The starting design was a helical minibinder of 93 residues, modelled against a helical face of a bacterial HEPN domain-containing protein.

Target sequence: MEDEIKGLSQYRLEKAKLDLEAAKLNYENNLYSQSINRSCYAVFHAVRALLSYERFDSKKHSGIISYFNLNYINAGKIDKKFSKILMSAEKIRINTDYLDFYIVSKEDTKKQIENAEEFIIEIENFIKSNYK

Starting binder sequence: EPWYRTAEEFLNAVARGVLRDEPDDREEVLRAAKRGDPLAALRVLRGYIPFDSEEEIEDAARAFRDGDADLFAGYLLANMTPEQVEAAKEAAQ

Structure prediction before any mutation:
Amino acid sequence: MEDEIKGLSQYRLEKAKLDLEAAKLNYENNLYSQSINRSCYAVFHAVRALLSYERFDSKKHSGIISYFNLNYINAGKIDKKFSKILMSAEKIRINTDYLDFYIVSKEDTKKQIENAEEFIIEIENFIKSNYK
Amino acid sequence: EPWYRTAEEFLNAVARGVLRDEPDDREEVLRAAKRGDPLAALRVLRGYIPFDSEEEIEDAARAFRDGDADLFAGYLLANMTPEQVEAAKEAAQ
């Protein structure tokens, strides 16, 4: 049971890292819309990797956000900066999925890669320090 | 056991808990929530909950109008203190 949770978390963290690498590759090829979407996926896979240890199961991104904010951010376990990264990722996902004319700049894409990378590092370090 | 099911319920809990000792501001937020005016409510709450920007307030207001209770709560929870969250939870009971 504990090994299954750890296995799921590790799987999701690896998916987050793969999405980040895809985001970087898309960025290098001037595919900014694809790149920014991959950065957002990376953030959500990372937070889901953390939440597997809580046995938290939500299919809605908003449910993941409220749970993360209540139990990690508000509880003082993770810096508020990372809530801002998570919520920005959701806002971008909604805009890119909903708005056919949403234009993604090179600068915004680069920033979201940096945000996703920083988020993954924080989540991975938190897991290593707080779970075995 | 959720202490809220709708964005309005969450906003009411915050008003009753965080503004317990501020009856004028509390009533202003409760009225704004009831009439579907989240921007008015959030601008009052900004005096007590340190939102990072006007854009964040506008994003939270959009989540409220869309009926996305968890996203709306997410925006407020990101900026509330643990004491404010406990006060809101108690007021929701």
């Amino acid at each position: 049971m504990e090994d299954e949770i750890k296995g799921l978390s590790q799987y999701r963290l690896e998916k987050a890292k793969l999405d980040l690498e895809a985001a970087k590759l898309n960025y290098e090829n001037n595919l900014y819309s694809q790149s920014i979407n991959r950065s957002c996926y990376a953030v959500f896979h990372a937070v889901r990797a953390l939440l597997s240890y809580e046995r938290f199961d939500s299919k809605k991104h908003s449910g993941i956000i409220s749970y993360f904010n209540l139990n990690y951010i508000n509880a003082g376990k993770i810096d508020k900066k990372f809530s801002k990264i998570l919520m920005s990722a959701e806002k971008i996902r909604i805009n890119t999925d909903y708005l056919d004319f949403y234009i993604v700049s090179k600068e915004d894409t680069k920033k979201q890669i940096e945000n996703a990378e920083e988020f993954i590092i924080e989540i991975e370090n938190f897991i290593k320090s707080n779970y075995k | 056991e959720p202490w809220y099911r709708t964005a309005e319920e969450f906003l009411n809990a915050v008003a009753r808990g965080v503004l317990r000792d501020e009856p004028d501001d509390r009533e202003e937020v409760l009225r704004a929530a009831k009439r579907g005016d989240p921007l008015a409510a959030l601008r009052v709450l900004r005096g007590y909950i340190p939102f990072d920007s006007e854009e964040e307030i506008e994003d939270a207001a959009r989540a409220f109008r869309d009926g996305d209770a968890d996203l709306f709560a997410g925006y407020l929870l990101a900026n509330m203190t643990p004491e404010q969250v406990e006060a809101a939870k108690e007021a929701a009971q």

All structures and binding effects described here were predicted, and none was measured.

The binder's fifth helix lay across the site. Its Asp70 rested against target Ser62, Gly63 and Ser66, its Tyr75 against Met87, and its Leu77 against Leu70, while Val85 of the sixth helix met target Asn74. Binder Asp68 and Asn79 formed hydrogen bonds to target Ser62 and Lys80, respectively, and backbone hydrogen bonds joined binder Gly74 to Asn69 and binder Met80 to Asn74. Salt bridges linked binder Asp52 to target Lys80 and Lys84, and binder Glu55 and Asp59 to target Lys91.

## Mutant 1: D52F

The D52F mutant was predicted to bind less well than the starting design, which remained the current lead. Asp52, in a binder loop, had paired with target Lys80 and Lys84, whereas phenylalanine found no lasting partner. The loss probably reflected the removal of a negative charge from beside two lysines.

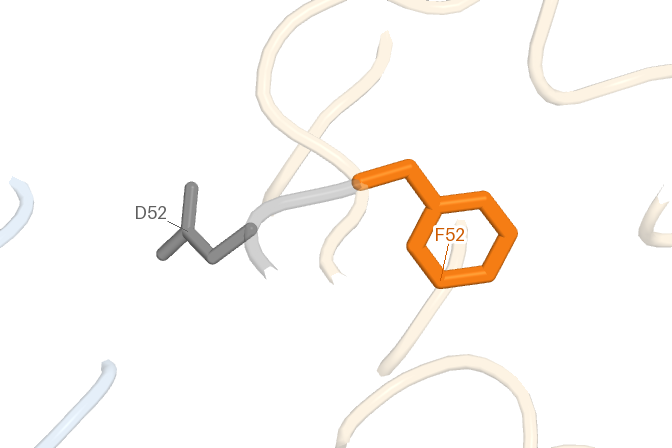
D52F, with the old binder laid onto the new pose, the old side chain gray and the new one orange; target residues, blue in other close-ups, are too distant to be drawn. Throughout, dashed lines are the polar contacts of just the one model drawn; the text goes by what most predictions agree on, which may be fewer bonds.

## Mutant 2: D59I

With D59I, predicted binding deteriorated sharply. Asp59, on the binder's fourth helix, had both leaned on target Lys91 and formed a salt bridge with it. The mutant could not be placed reliably on the target, so its contacts were unknown, although loss of the charge pair was a plausible cause. The mutation was dropped.

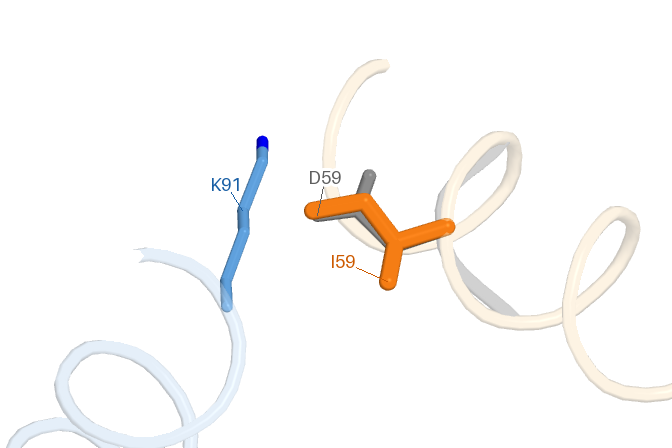
D59I beside target Lys91, with the mutant laid onto the earlier design's pose.

## Mutant 3: E54A

Next came E54A, which left computed binding essentially unaffected. Neither glutamate nor alanine at this fourth-helix position kept up a contact with the target, so this acid apparently contributed little to recognition. The starting design was retained.

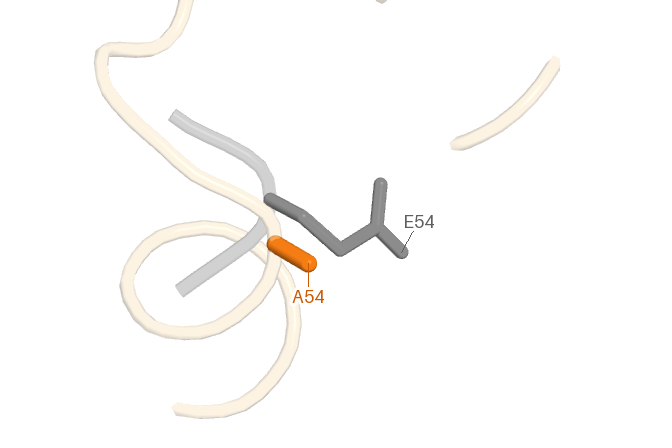
E54A, with no target residue near enough to be drawn.

## Mutant 4: V85F

The V85F form performed better than the current lead in the predictions and replaced it. On the binder's sixth helix, valine had rested against target Asn74; phenylalanine lay against target Leu70 instead. The larger ring probably benefited from reaching a nonpolar partner, a better match for it than an amide.

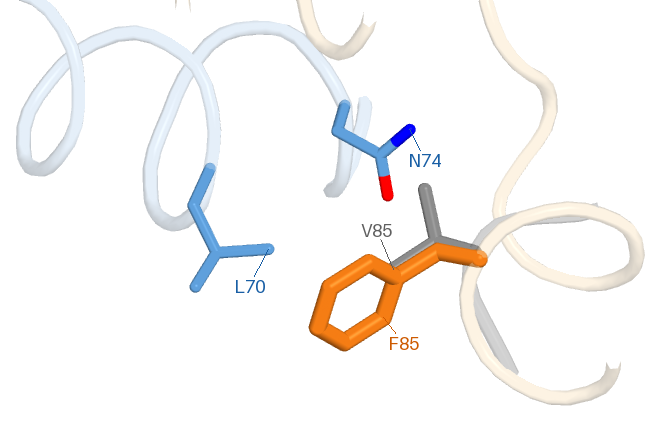
V85F with target Leu70 and Asn74.

## Mutant 5: A78R and P82S

Together, A78R and P82S were expected to lower affinity, and neither was kept. Ala78, on the binder's fifth helix, had only grazed target Asn69, Ile73, Lys80 and Ser83, whereas arginine lay along Ser83, Lys84 and Met87. Binder Ser82 replaced proline's faint contact with target Asn74 by a hydrogen bond to that residue's backbone. A positive charge near target lysines, or the loss of proline's rigidity, may have outweighed these additions, but the two effects could not be separated.

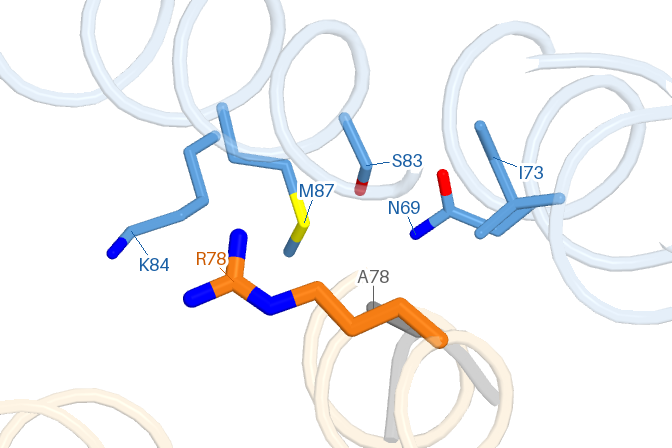
A78R with target Asn69, Ile73, Ser83, Lys84 and Met87.

## Mutant 6: L77Y

The binding prediction for L77Y was a gain. Leucine on the binder's fifth helix had covered target Asn69 and Leu70. Tyrosine kept both contacts and extended to Ser66, and a backbone hydrogen bond to target Asn74 appeared. The broad ring seemed to fit this partly polar, partly nonpolar surface more fully. The current lead now carried L77Y and V85F.

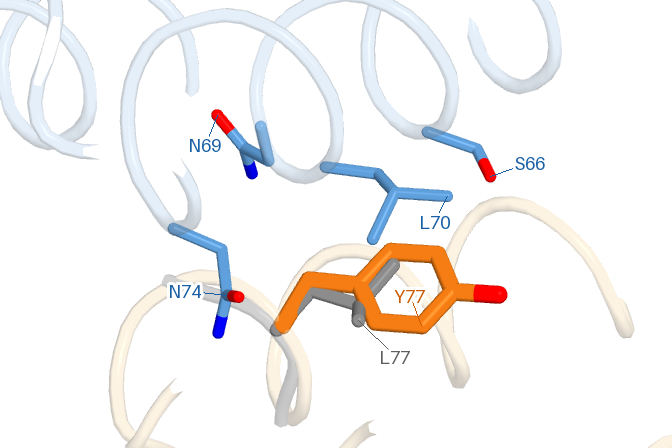
L77Y with target Ser66, Asn69, Leu70 and Asn74.

## Mutant 7: D59S

The D59S mutant was modelled as a weaker binder than the current lead and was set aside. Aspartate had offered target Lys91 both packing and a salt bridge, but serine scarcely reached it. Polarity alone was apparently no substitute for the carboxylate.

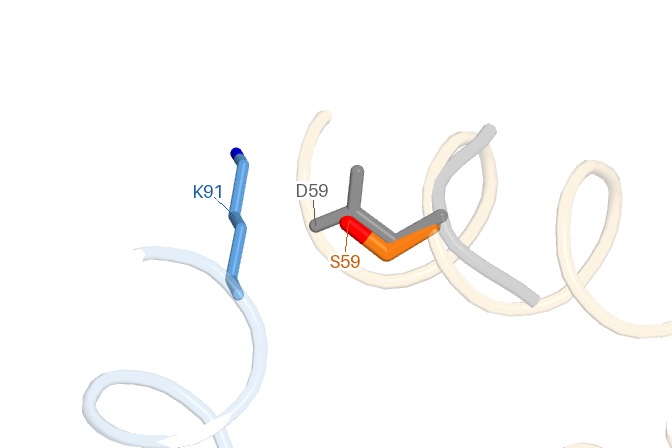
D59S with target Lys91.

## Mutant 8: E56D and N79D

With E56D and N79D combined, predicted binding held steady. Binder position 56 kept its salt bridge to target Lys84 despite the shorter side chain. Binder position 79 exchanged a hydrogen bond to target Lys80 for salt bridges to Lys80 and Lys84. The added pairing may only have repaid the cost of drawing a charge out of water. The current lead was unchanged.

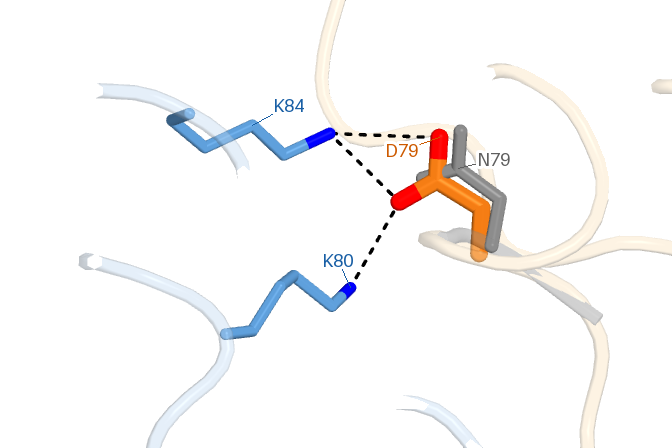
N79D with target Lys80 and Lys84.

## Mutant 9: G47P

When G47P was examined, computed binding was enhanced. Neither glycine nor proline at this site in the binder's third helix made a persistent target contact, so the contacts did not explain the gain. Proline restricts the backbone and might have steadied the binder's shape. G47P joined L77Y and V85F in the current lead.

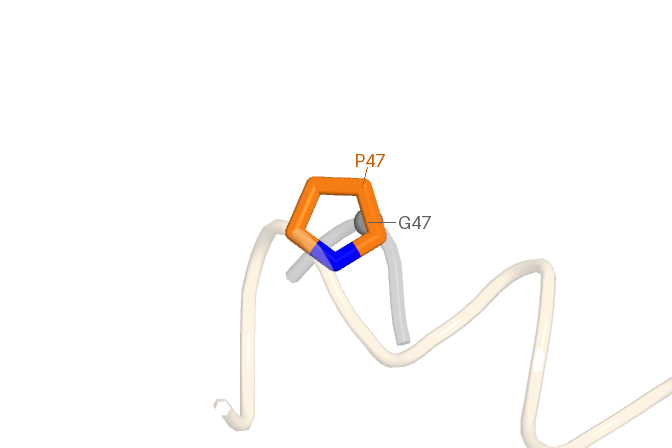
G47P, with no target residue within drawing distance.

## Mutant 10: Y77R

The Y77R form was predicted to perform far worse than the current lead. Binder Tyr77 had lain over target Ser66, Asn69 and Leu70, with a backbone hydrogen bond to Asn74; with arginine, no dependable arrangement of the complex emerged. A flexible, charged chain was presumably a poor replacement for a ring beside the target's leucine. Tyrosine stayed.

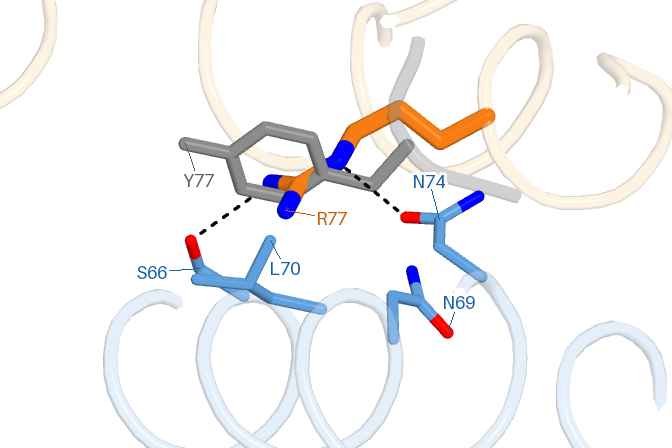
Y77R with target Ser66, Asn69, Leu70 and Asn74.

## Mutant 11: A78I and F85V

The pairing of A78I with the reversion F85V was expected to raise affinity. Where binder Ala78 had merely skimmed the surface, isoleucine packed against target Asn69, Ile73, Lys80 and Met87. Binder Val85 gave up phenylalanine's packing on target Leu70 and only brushed Leu70 and Asn74. Elsewhere, target Ser66 gained a hydrogen bond from binder Tyr4 and packing from Asp70 but lost its contact with Tyr77, and the bridge from binder Glu56 to target Lys84 disappeared.

Nonpolar filling of the space at position 78 was a plausible explanation, though no mutant tested A78I alone. Both mutations were adopted, leaving G47P, L77Y and A78I in the current lead.

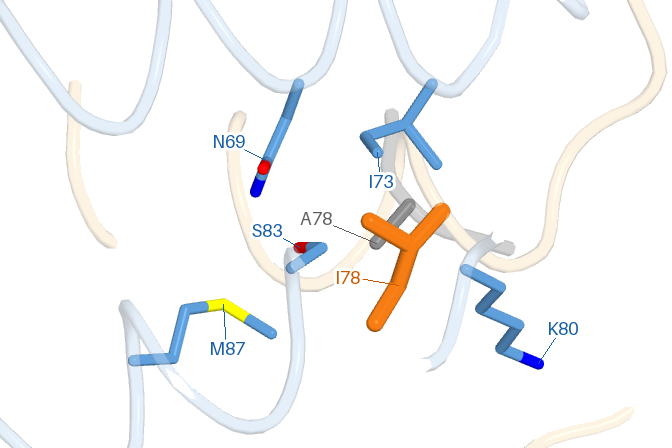
A78I with target Asn69, Ile73, Lys80, Ser83 and Met87.

## Mutant 12: G74A

For G74A, the binding prediction was no appreciable change. Alanine on the binder's fifth helix preserved the backbone hydrogen bond to target Asn69 and added packing on Ile65 and Ser66, and binder Glu56 regained target Lys84. However, binder Leu71 lost target Ile65, and binder Ile78 lost target Ile73. Gains and losses appeared to cancel, and glycine was retained.

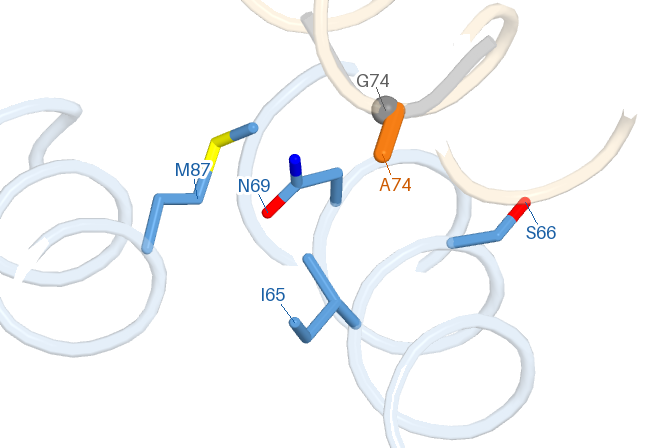
G74A with target Ile65, Ser66, Asn69 and Met87.

## Mutant 13: D59F and P82L

The mutant carrying D59F and P82L was computed to bind far worse than the current lead and was discarded. Binder Phe59 still lay against target Lys91 but could form no salt bridge, while binder Leu82, like proline before it, hardly met target Asn74. Loss of the charge would agree with the other results at position 59, although a cost from replacing proline could not be excluded.

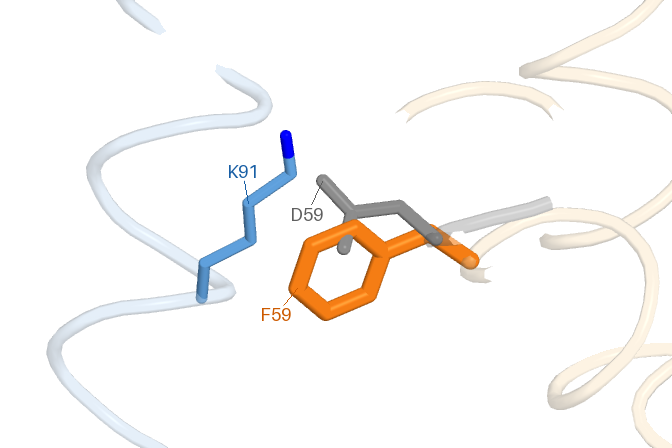
D59F with target Lys91.

## Mutant 14: K89L

With K89L, modelled binding stayed level with the current lead. Lys89, on the binder's sixth helix, had made only glancing contact with target Leu70, and leucine made none that lasted. Salt bridges appeared from binder Glu56 to target Lys84 and from binder Asp70 to target Lys60, without evident benefit. The position seemed peripheral, and the mutation was not carried forward.

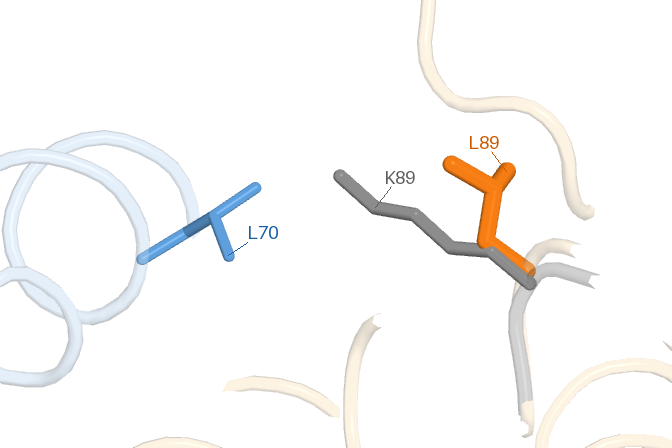
K89L with target Leu70.

## Mutant 15: Y77L

The reversion Y77L was examined next, and predicted binding was greatly diminished. Leucine kept the backbone hydrogen bond to target Asn74 but lost the ring's packing on Asn69 and Leu70. Binder Gly74 also lost its hydrogen bond to Asn69, and binder Ile78 left target Asn69 and Lys80 for Lys84. Binder Leu71 picked up target Met87, while binder Asp68 came near the like-charged target Glu90. These shifts suggested that tyrosine, which was kept, helped to seat the whole fifth helix.

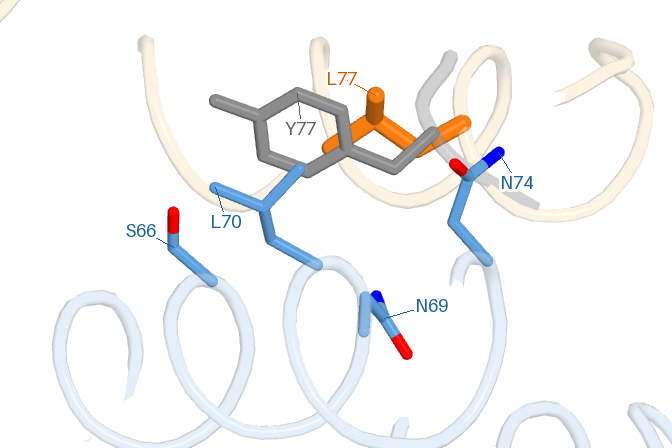
Y77L with target Ser66, Asn69, Leu70 and Asn74.

## Mutant 16: L71M

The L71M form was predicted to bind on a par with the current lead. Leucine on the binder's fifth helix had touched target Ile65, and methionine reached Ser62 and Met87 as well. The wider contact may have been offset by the cost of ordering a more flexible side chain. Leucine remained.

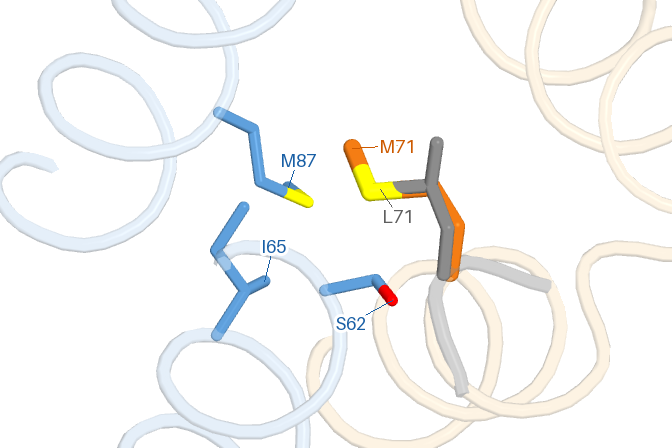
L71M with target Ser62, Ile65 and Met87.

## The final design and the target's preferences

The best design was mutant 11, which differed from the start by G47P, L77Y and A78I. Its predicted binding was far better than that of the starting design, and its interface was modelled with confidence.

Final binder sequence: EPWYRTAEEFLNAVARGVLRDEPDDREEVLRAAKRGDPLAALRVLRPYIPFDSEEEIEDAARAFRDGDADLFAGYLYINMTPEQVEAAKEAAQ

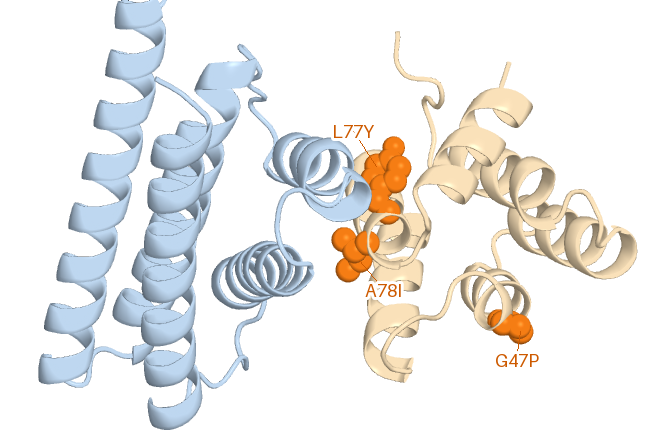
The whole final complex, with the target pale blue, the binder pale orange and the side chains that differ from the start shown as orange spheres.

The predictions favored a binder whose fifth helix fitted closely over the target surface from Ser62 to Asn74 and reached Met87. Tyrosine was preferred at binder position 77, over target Asn69 and Leu70. Beside it, the best design placed a branched, nonpolar isoleucine at 78, against target Asn69, Ile73, Lys80 and Met87. Binder Asp70, Leu71 and Tyr75 supplied further packing, and Tyr4, Asp68, Gly74, Asn79 and Met80 supplied hydrogen bonds. Away from the interface, proline was favored over glycine at binder position 47, for uncertain reasons.

Around this core, the predictions favored acids facing the target's lysines: binder Asp52 for Lys80 and Lys84, and binder Asp59 for Lys91. They argued against uncharged replacements for either acid, against arginine or leucine in place of Tyr77 and, less certainly, against arginine at 78 or the removal of Pro82. Extra contacts at binder positions 71, 74 and 79 brought no predicted advantage, so the priority was to preserve the central packing and the charge pairs flanking it.